Binder Substitutions at the Surface of a Hint Domain Protein

The starting design was a 67-residue minibinder that laid two helices and the loop between them against a Hedgehog/Intein (Hint) domain-containing protein from Pseudomonadota. The structures and effects described here were all predicted by computation, and none was checked by experiment.

Target sequence: MTYANTSDSFTSFRQEFHPPKPPRAGLVKNEGEVIQMTYIDGLELWTAGTVAAPAAQPVLPMIVKAMESDKRLWAIRETDVVHAHEFCDFGKTLETGVIKHTNLTGGAPAYCAGELLFVDDATIVVNGCSGRYGPTSEAEMVAAAKSFRDSGYNVWTQGFDEEVGRPVPFFTLDPVWVG

Starting binder: KRSVADLSPRRQEFILDELEEYFADVAATGNSDIDDDDSSAGYRLVYYRDPFGDLADVLAELRRLQQ

Predicted starting complex, target first:
């Protein structure tokens, strides 16, 4: 059951970027990549945070490569927002060894997807790095990041590199404060 | 193409470390394929290649900048 709080925070995103998209064609290589994770497998519902107002003087988060093992994948689905650790026991059972964004969705359409790091309980860095469901513009990436902020977190985003047409991955450029 | 010389020293070091690891893996396995699908390392390698050019040349430039 998605008690509305986080789903409500993403309503504007879903309205603006309707309809949800199937995973980009040609990327799923085997059946394991579309097995729908359950909560027993480590799928988690995105829950509201506690931040009511942005920090007055944001400090650039220290994200280091060692944190990659704690990285989560996220997806904005039709009625909820879900996430799971990329490196998890469920993923170890797959030929890929890690989960894919289509393990969050079961291969169904989603509005957007990417990756997430918790800097602390109240602060996250998000990116749009999903070949299957990622944003295709800076406006889409920023709108997704603002939806996470509106759900009660201090949010930084890697953004979208319009010159190369790609979401910016972690550990490359400094993230940008969303508020 | 952009130049890695314009990146901060911290970012240059991150990319250098990743390219050293990539080419070590290529040397060990013989597999130079880069998959830009959802793989964190593979996606970053494509992200480096697209703006900065051939990864062997990028590695050589980063090594030069460390001197």
């Amino acid at each position: 059951m998605t008690y509305a709080n986080t789903s409500d925070s993403f309503t504007s995103f879903r309205q603006e970027f309707h309809p949800p998209k199937p995973p980009r064609a040609g990327l799923v290589k085997n059946e394991g990549e579309v097995i729908q994770m359950t909560y027993i497998d480590g799928l988690e519902l995105w829950t509201a945070g506690t931040v009511a107002a942005p920090a007055a003087q944001p400090v650039l988060p220290m994200i280091v490569k060692a944190m990659e093992s704690d990285k989560r994948l996220w997806a904005i689905r039709e009625t909820d927002v879900v996430h799971a650790h990329e490196f998890c026991d469920f993923g170890k059972t797959l030929e890929t060894g890690v989960i894919k964004h289509t393990n969050l969705t079961g291969g169904a359409p989603a509005y957007c997807a990417g990756e997430l790091l918790f800097v602390d309980d109240a602060t996250i860095v998000v990116n749009g790095c999903s070949g299957r469901y990622g944003p295709t513009s800076e406006a889409e990436m920023v709108a997704a990041a603002k939806s996470f902020r509106d759900s009660g977190y201090n949010v930084w985003t890697q953004g979208f590199d319009e010159e190369v047409g790609r979401p910016v991955p972690f550990f490359t450029l400094d993230p940008v404060w969303v508020g | 193409k952009r130049s890695v010389a314009d990146l901060s020293p911290r970012r240059q070091e991150f990319i250098l470390d990743e390219l050293e690891e990539y080419f070590a893996d290529v040397a060990a396995t013989g597999n130079s394929d880069i998959d830009d699908d959802d793989s964190s390392a593979g996606y970053r390698l494509v992200y480096y290649r697209d703006p900065f050019g051939d990864l062997a040349d990028v590695l050589a430039e980063l090594r030069r900048l460390q001197q």

The binder sat mainly on a target loop running from D161 to D174. Binder R11 and F14, in the first helix, packed against target F171, while Y43, R44 and Y47, in the second, surrounded target P169. The connecting loop offered D36, D37 and D38 to the target's basic R166, K100 and R132, and binder R2 paired with target D161 and E163. Each variant was built on, and compared with, the incumbent, meaning the best design up to that point.

The first variant modeled was R11P, and it appeared to enhance binding. In the first helix, arginine had packed against target F171, T172 and L173, hydrogen-bonded to the T172 backbone and formed a salt bridge with D174. Proline simply rested on L173 and D174. The lost polar contacts do not explain a gain, though a long, flexible arginine may have been costly to hold there. This variant became the incumbent.

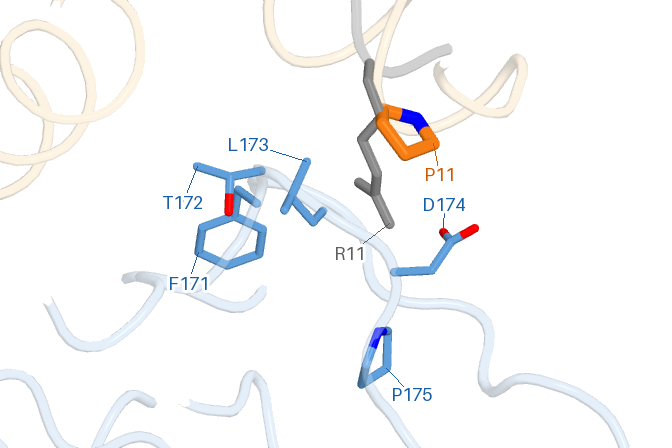
R11P near target F171, T172, L173 and D174, with the old side chain gray, the new one orange and target residues blue. In every panel, a dashed line is a polar contact in that particular model; the text counts only contacts that most of the models share.

Swapping in P51G was predicted to leave the binder stronger. Proline in the second helix had packed against target V164, which glycine hardly reached. Elsewhere, binder R2, R10 and P11 gained packing on target L173, M62 and F171, respectively. Removing a rigid ring may have let the binder settle differently, and the substitution was carried forward.

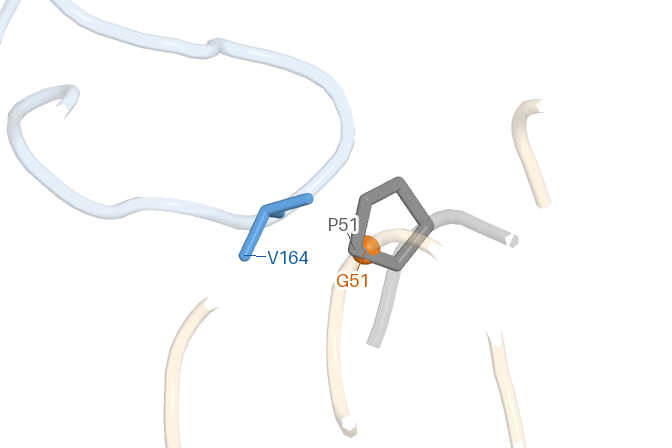
P51G beside target V164.

Y47I pushed predicted binding sharply downward. The second-helix tyrosine had hydrogen-bonded to target D161 and packed against D161, V164, R166, V168, P169 and T172. Isoleucine retained only R166 and P169. A short, branched side chain presumably could neither span this surface nor replace the hydroxyl, so Y47 stayed.

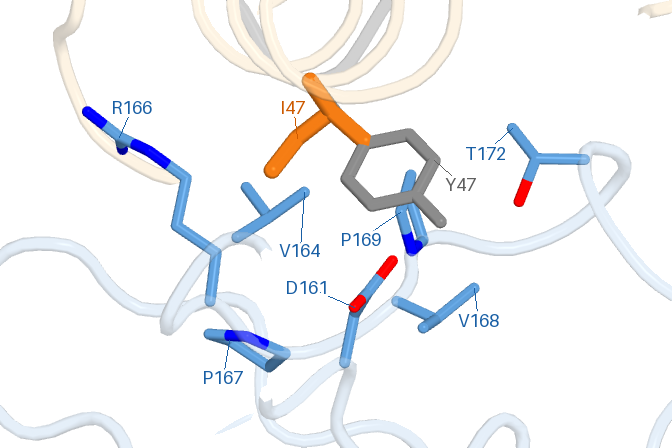
Y47I among target D161, V164, R166, V168, P169 and T172.

Modeling R2D suggested impaired binding. Arginine in the N-terminal loop had formed a salt bridge with target D161 and packed on L173. Aspartate lost both and put a negative charge near target E163. Reversing the charge beside this acidic patch was the likely cost, and R2 was retained.

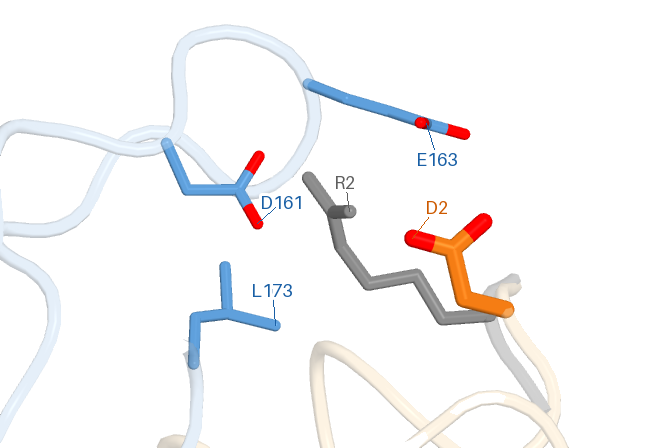
R2D near target D161, E163 and L173.

With L7F/S39H, the binder was expected to be weaker. Both positions lay in loops. Phenylalanine added target T172 to the leucine's contact with L173, and histidine grazed target K100, where serine had held no steady contact. However, binder R2 and P11 lost packing on target L173 and F171. The larger ring may have crowded its neighbors, but neither substitution was isolated, and both were dropped.

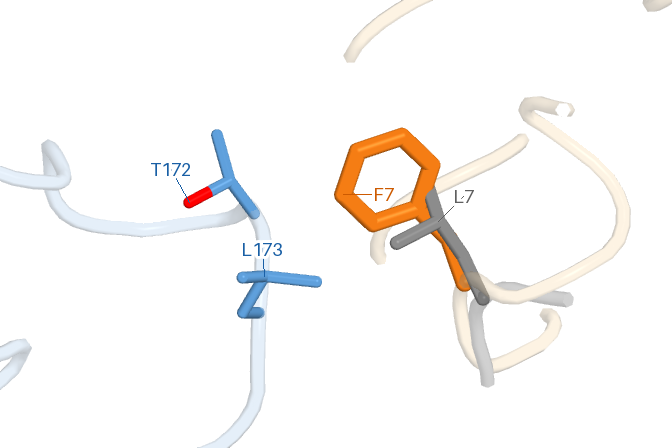
L7F beside target T172 and L173.

I15V/D17E moved predicted binding essentially nowhere. In the first helix, valine brushed target F171, much as isoleucine had brushed F171 and T172, and glutamate preserved the aspartate's salt bridge with target K65. These conservative substitutions left the chemistry largely intact, and the incumbent stood.

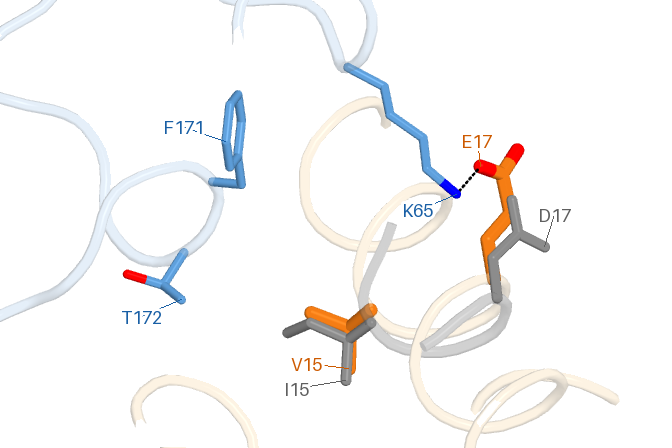
I15V/D17E near target K65, F171 and T172.

L7I, when modeled, appeared to leave binding unaffected. Isoleucine packed on target L173 just as leucine had, suggesting that either aliphatic shape suited this loop position. Binder E21 replaced D17 as the partner of target K65, but the variant was not adopted.

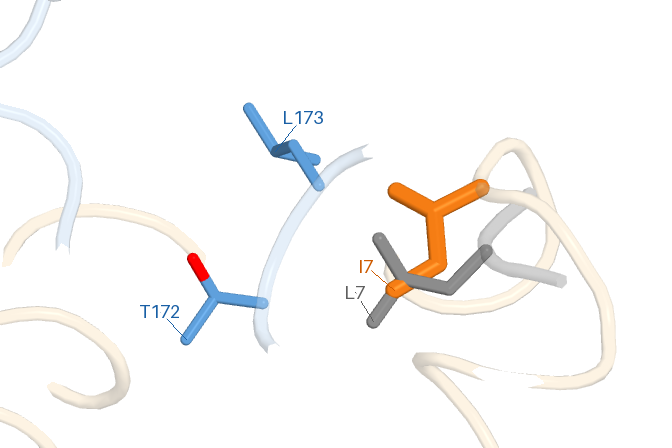
L7I beside target T172 and L173.

Swapping in F14M/V46Y gave a binder predicted to be about equally good. Methionine in the first helix kept the phenylalanine's packing on target F171 but lost K65. In the second helix, tyrosine only skimmed target R166, against which valine had packed. New polar contacts from binder R10 to target I63 and D174 may have offset these losses. The incumbent was unchanged.

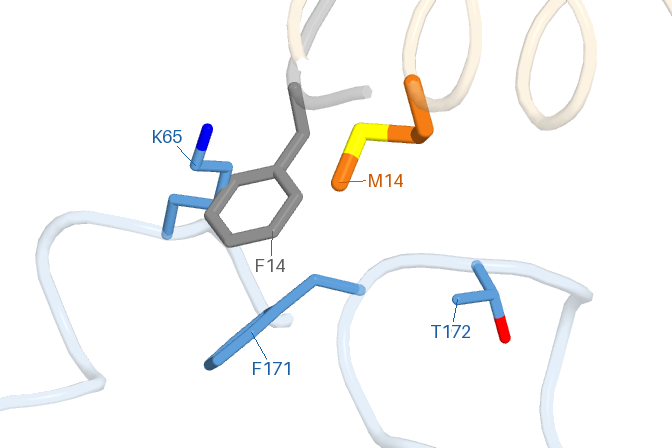
F14M near target K65, F171 and T172.

P11Q shifted computed binding in neither direction. The incumbent's proline packed on target F171 and T172, whereas glutamine packed on T172 and hydrogen-bonded to its backbone and to D174. Polar contacts apparently substituted for some packing, so proline was not uniquely suited here, although it remained.

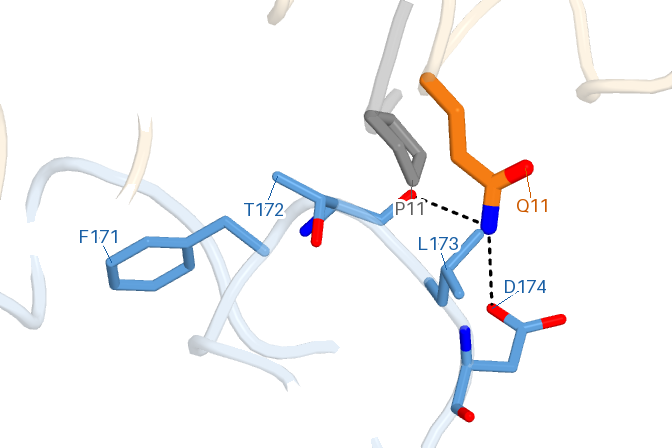
P11Q beside target F171, T172, L173 and D174.

The model of Y43R indicated roughly unaltered binding. Tyrosine in the second helix had packed on target C129, while arginine formed a salt bridge with target E115 instead. The site seemed to accommodate either chemistry, perhaps because an ion pair must repay the cost of shedding water. Tyrosine was kept.

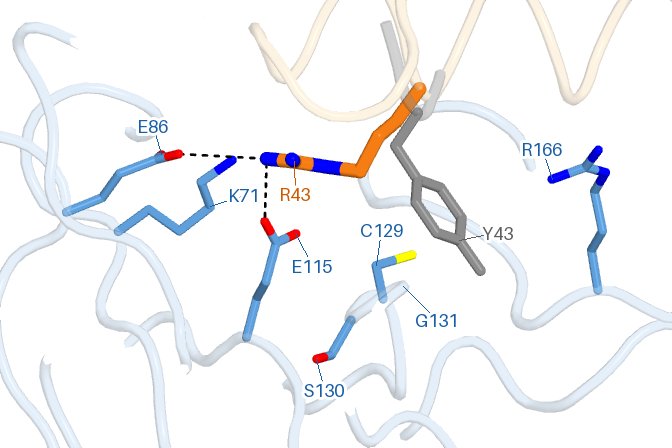
Y43R near target E115, C129, S130 and G131.

R10V/P11L was expected to leave the binder about as strong as before. In the first helix, valine gave up the arginine's packing on target M62, while leucine covered target F171 and T172, as proline had, and added L173. A gain at one position may have masked a loss at the other. The pair was not carried forward.

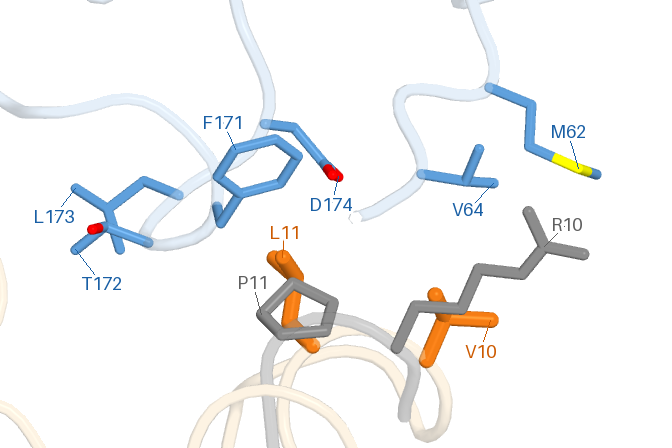
R10V/P11L near target M62, F171, T172 and L173.

D38I/R44I drove predicted binding far downward. Binder D38, in the connecting loop, had hydrogen-bonded to target H101, S130 and the backbone of G131 and R132, and formed a salt bridge with R132. Binder R44, in the second helix, had paired with target E68 and packed on P169. The variant could not be placed on the target with confidence, so its contacts were unknown. Greasy, branched side chains may have fitted these polar sites poorly, but the blame could not be divided. The incumbent remained.

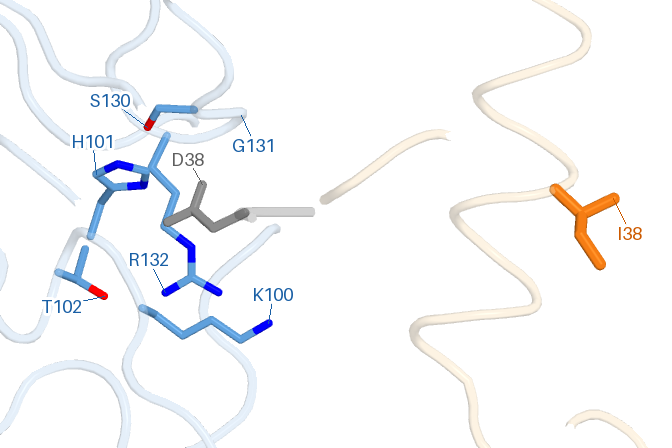
D38I laid onto the earlier design's pose, near target H101, S130, G131 and R132.

Next modeled was I15M/D38G, which appeared to enhance binding greatly. Methionine in the first helix made no steady target contact, where isoleucine had grazed target F171 and T172. Glycine surrendered the aspartate's whole polar network and only brushed target E86 and K100. Elsewhere, binder F14 gained packing on target T172, and E18 paired with target K65. These contacts did not readily explain so large a gain. Glycine might have relaxed the loop, but neither substitution was tested alone, and both entered the new incumbent.

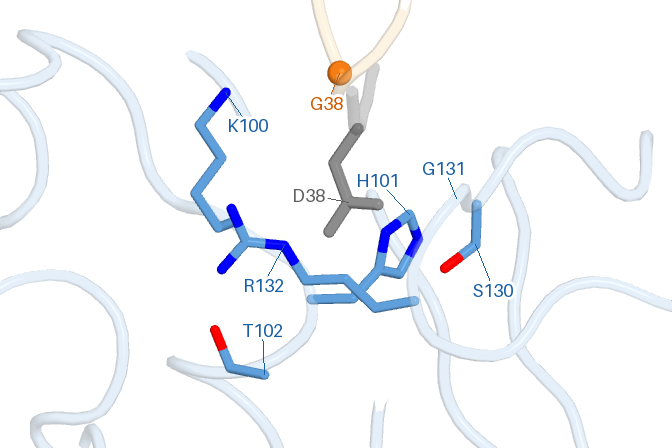
D38G near target K100, H101, S130, G131 and R132.

Introducing R2Y/R44E was predicted to make the binder much weaker. Tyrosine hydrogen-bonded to and packed on target D161, but lost the arginine's salt bridges with D161 and E163. Glutamate at binder position 44 faced target E68 with a like charge and kept packing on P169, while losing F171 and T172. Both substitutions removed a positive charge from an acidic partner, so either could have contributed. Neither was kept.

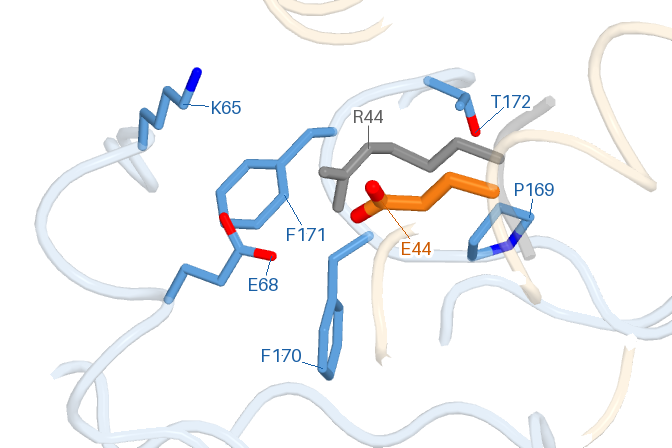
R44E near target K65, E68, P169, F171 and T172.

R10K sent computed binding steeply downward. The first-helix arginine had only lightly touched target L60, P61, I63 and D174, and lysine held no steady contact. Binder R2 also lost its salt bridge with target E163, and packing shifted around binder P11 and F14. Such faint direct contacts did not account for the size of the drop, but retaining the charge was evidently insufficient. R10 stayed.

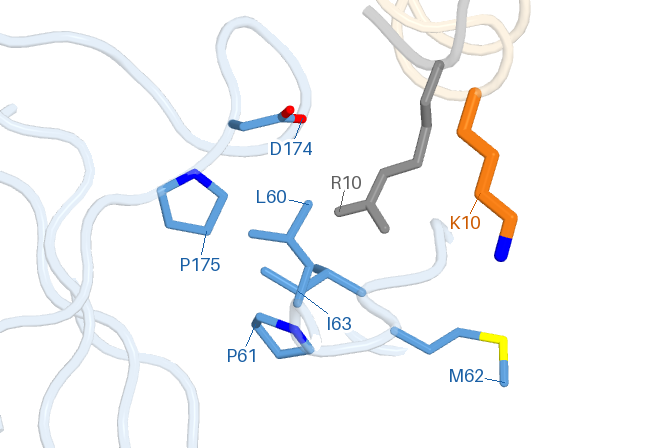
R10K near target L60, P61, I63 and D174.

In the model, R10I/R44V appeared to impair binding severely. Isoleucine traded the light contacts of binder R10 for a glancing one with target T172. Valine lost the salt bridge from binder R44 to target E68, along with its packing on P169, F171 and T172, and the binder shifted its pose. Valine was probably too short to anchor the second helix, although the substitution at position 10 could also have been responsible. The incumbent held.

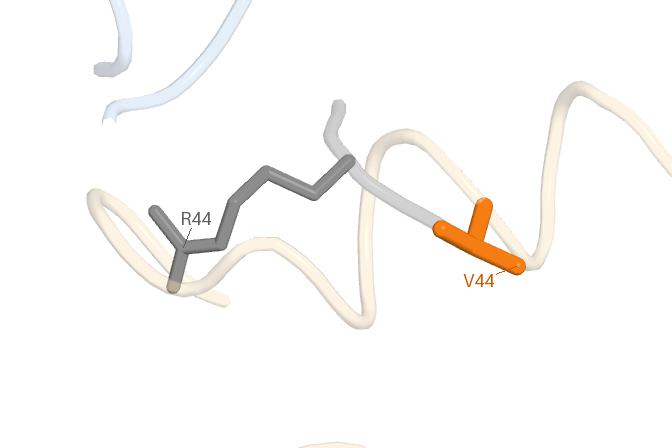
R44V, with the old binder laid onto the new pose and no target residue close enough to be drawn.

Swapping in D37N/Y43V yielded a binder predicted to be stronger. In the connecting loop, aspartate had paired with target R132 but sat near the like-charged E33. Asparagine removed that repulsion, hydrogen-bonded to R132 and the L27 backbone, and preserved both the packing on L27 and the backbone hydrogen bond to K100. Valine in the second helix kept the tyrosine's packing on target P169 but lost E115 and C129. Binder R10 also gained a hydrogen bond to the backbone of target I63. A neutral amide plausibly suited the mixed charges, though its effect was not isolated. This variant became the incumbent.

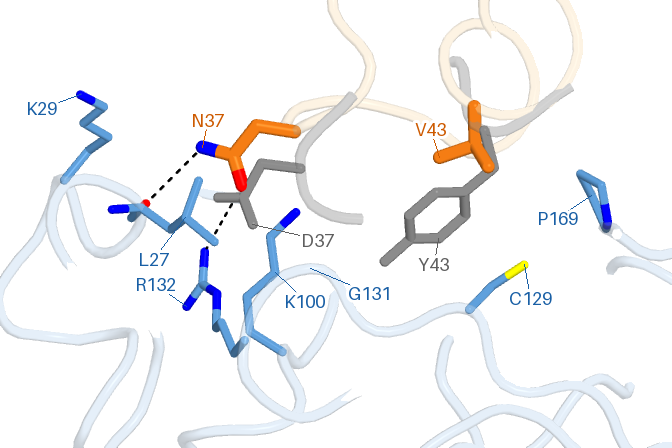
D37N/Y43V near target L27, K100, C129, R132 and P169.

R10G nudged nothing into place of what it removed, and predicted binding went downward. Glycine could not reproduce the arginine's hydrogen bond to the backbone of target I63, and binder P11 lost packing on target L173 and D174. Glycine may also have loosened the first helix. The substitution was discarded.

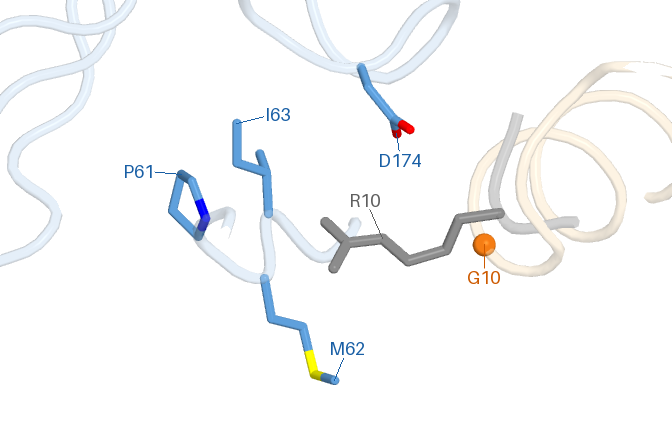
R10G near target P61, M62, I63 and D174.

The best design overall therefore carried R11P/I15M/D37N/D38G/Y43V/P51G. It had a confidently modeled interface and was predicted to bind far better than the starting design.

Final binder: KRSVADLSPRPQEFMLDELEEYFADVAATGNSDIDDNGSSAGVRLVYYRDGFGDLADVLAELRRLQQ

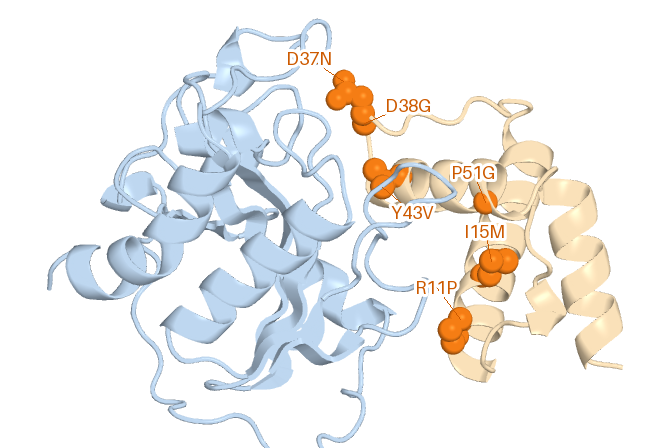
The final complex, with the target pale blue, the binder pale orange and side chains that differ from the start as orange spheres.

For this target, the predictions favored broad coverage of its loop from D161 to D174. Binder Y47 gave the clearest case, with a ring spread over target V164, V168 and P169 and a hydrogen bond to D161. Binder F14 and Y48 added packing around target F171 and T172, while D36 and D50 paired with target R166. Arginine was favored at binder position 2, facing target D161 and E163, and at position 44, reaching target E68 while packing on P169 and F171, although every replacement of R44 came with another substitution. Arginine was also the safest choice at binder position 10, where valine was tolerated only in the company of P11L.

Other binder positions allowed more latitude. Proline or glutamine served at 11, as did leucine in that pairing, and leucine or isoleucine served at 7. Position 43 accepted varied side chains, and glycine outperformed proline at 51. In the connecting loop, the favored designs carried neutral N37 and G38, each introduced with a partner substitution. The predictions argued against a short, branched replacement for Y47, lysine or glycine at 10, acidic side chains facing the target's acidic residues, and variants that stripped away the reach and charge of R44.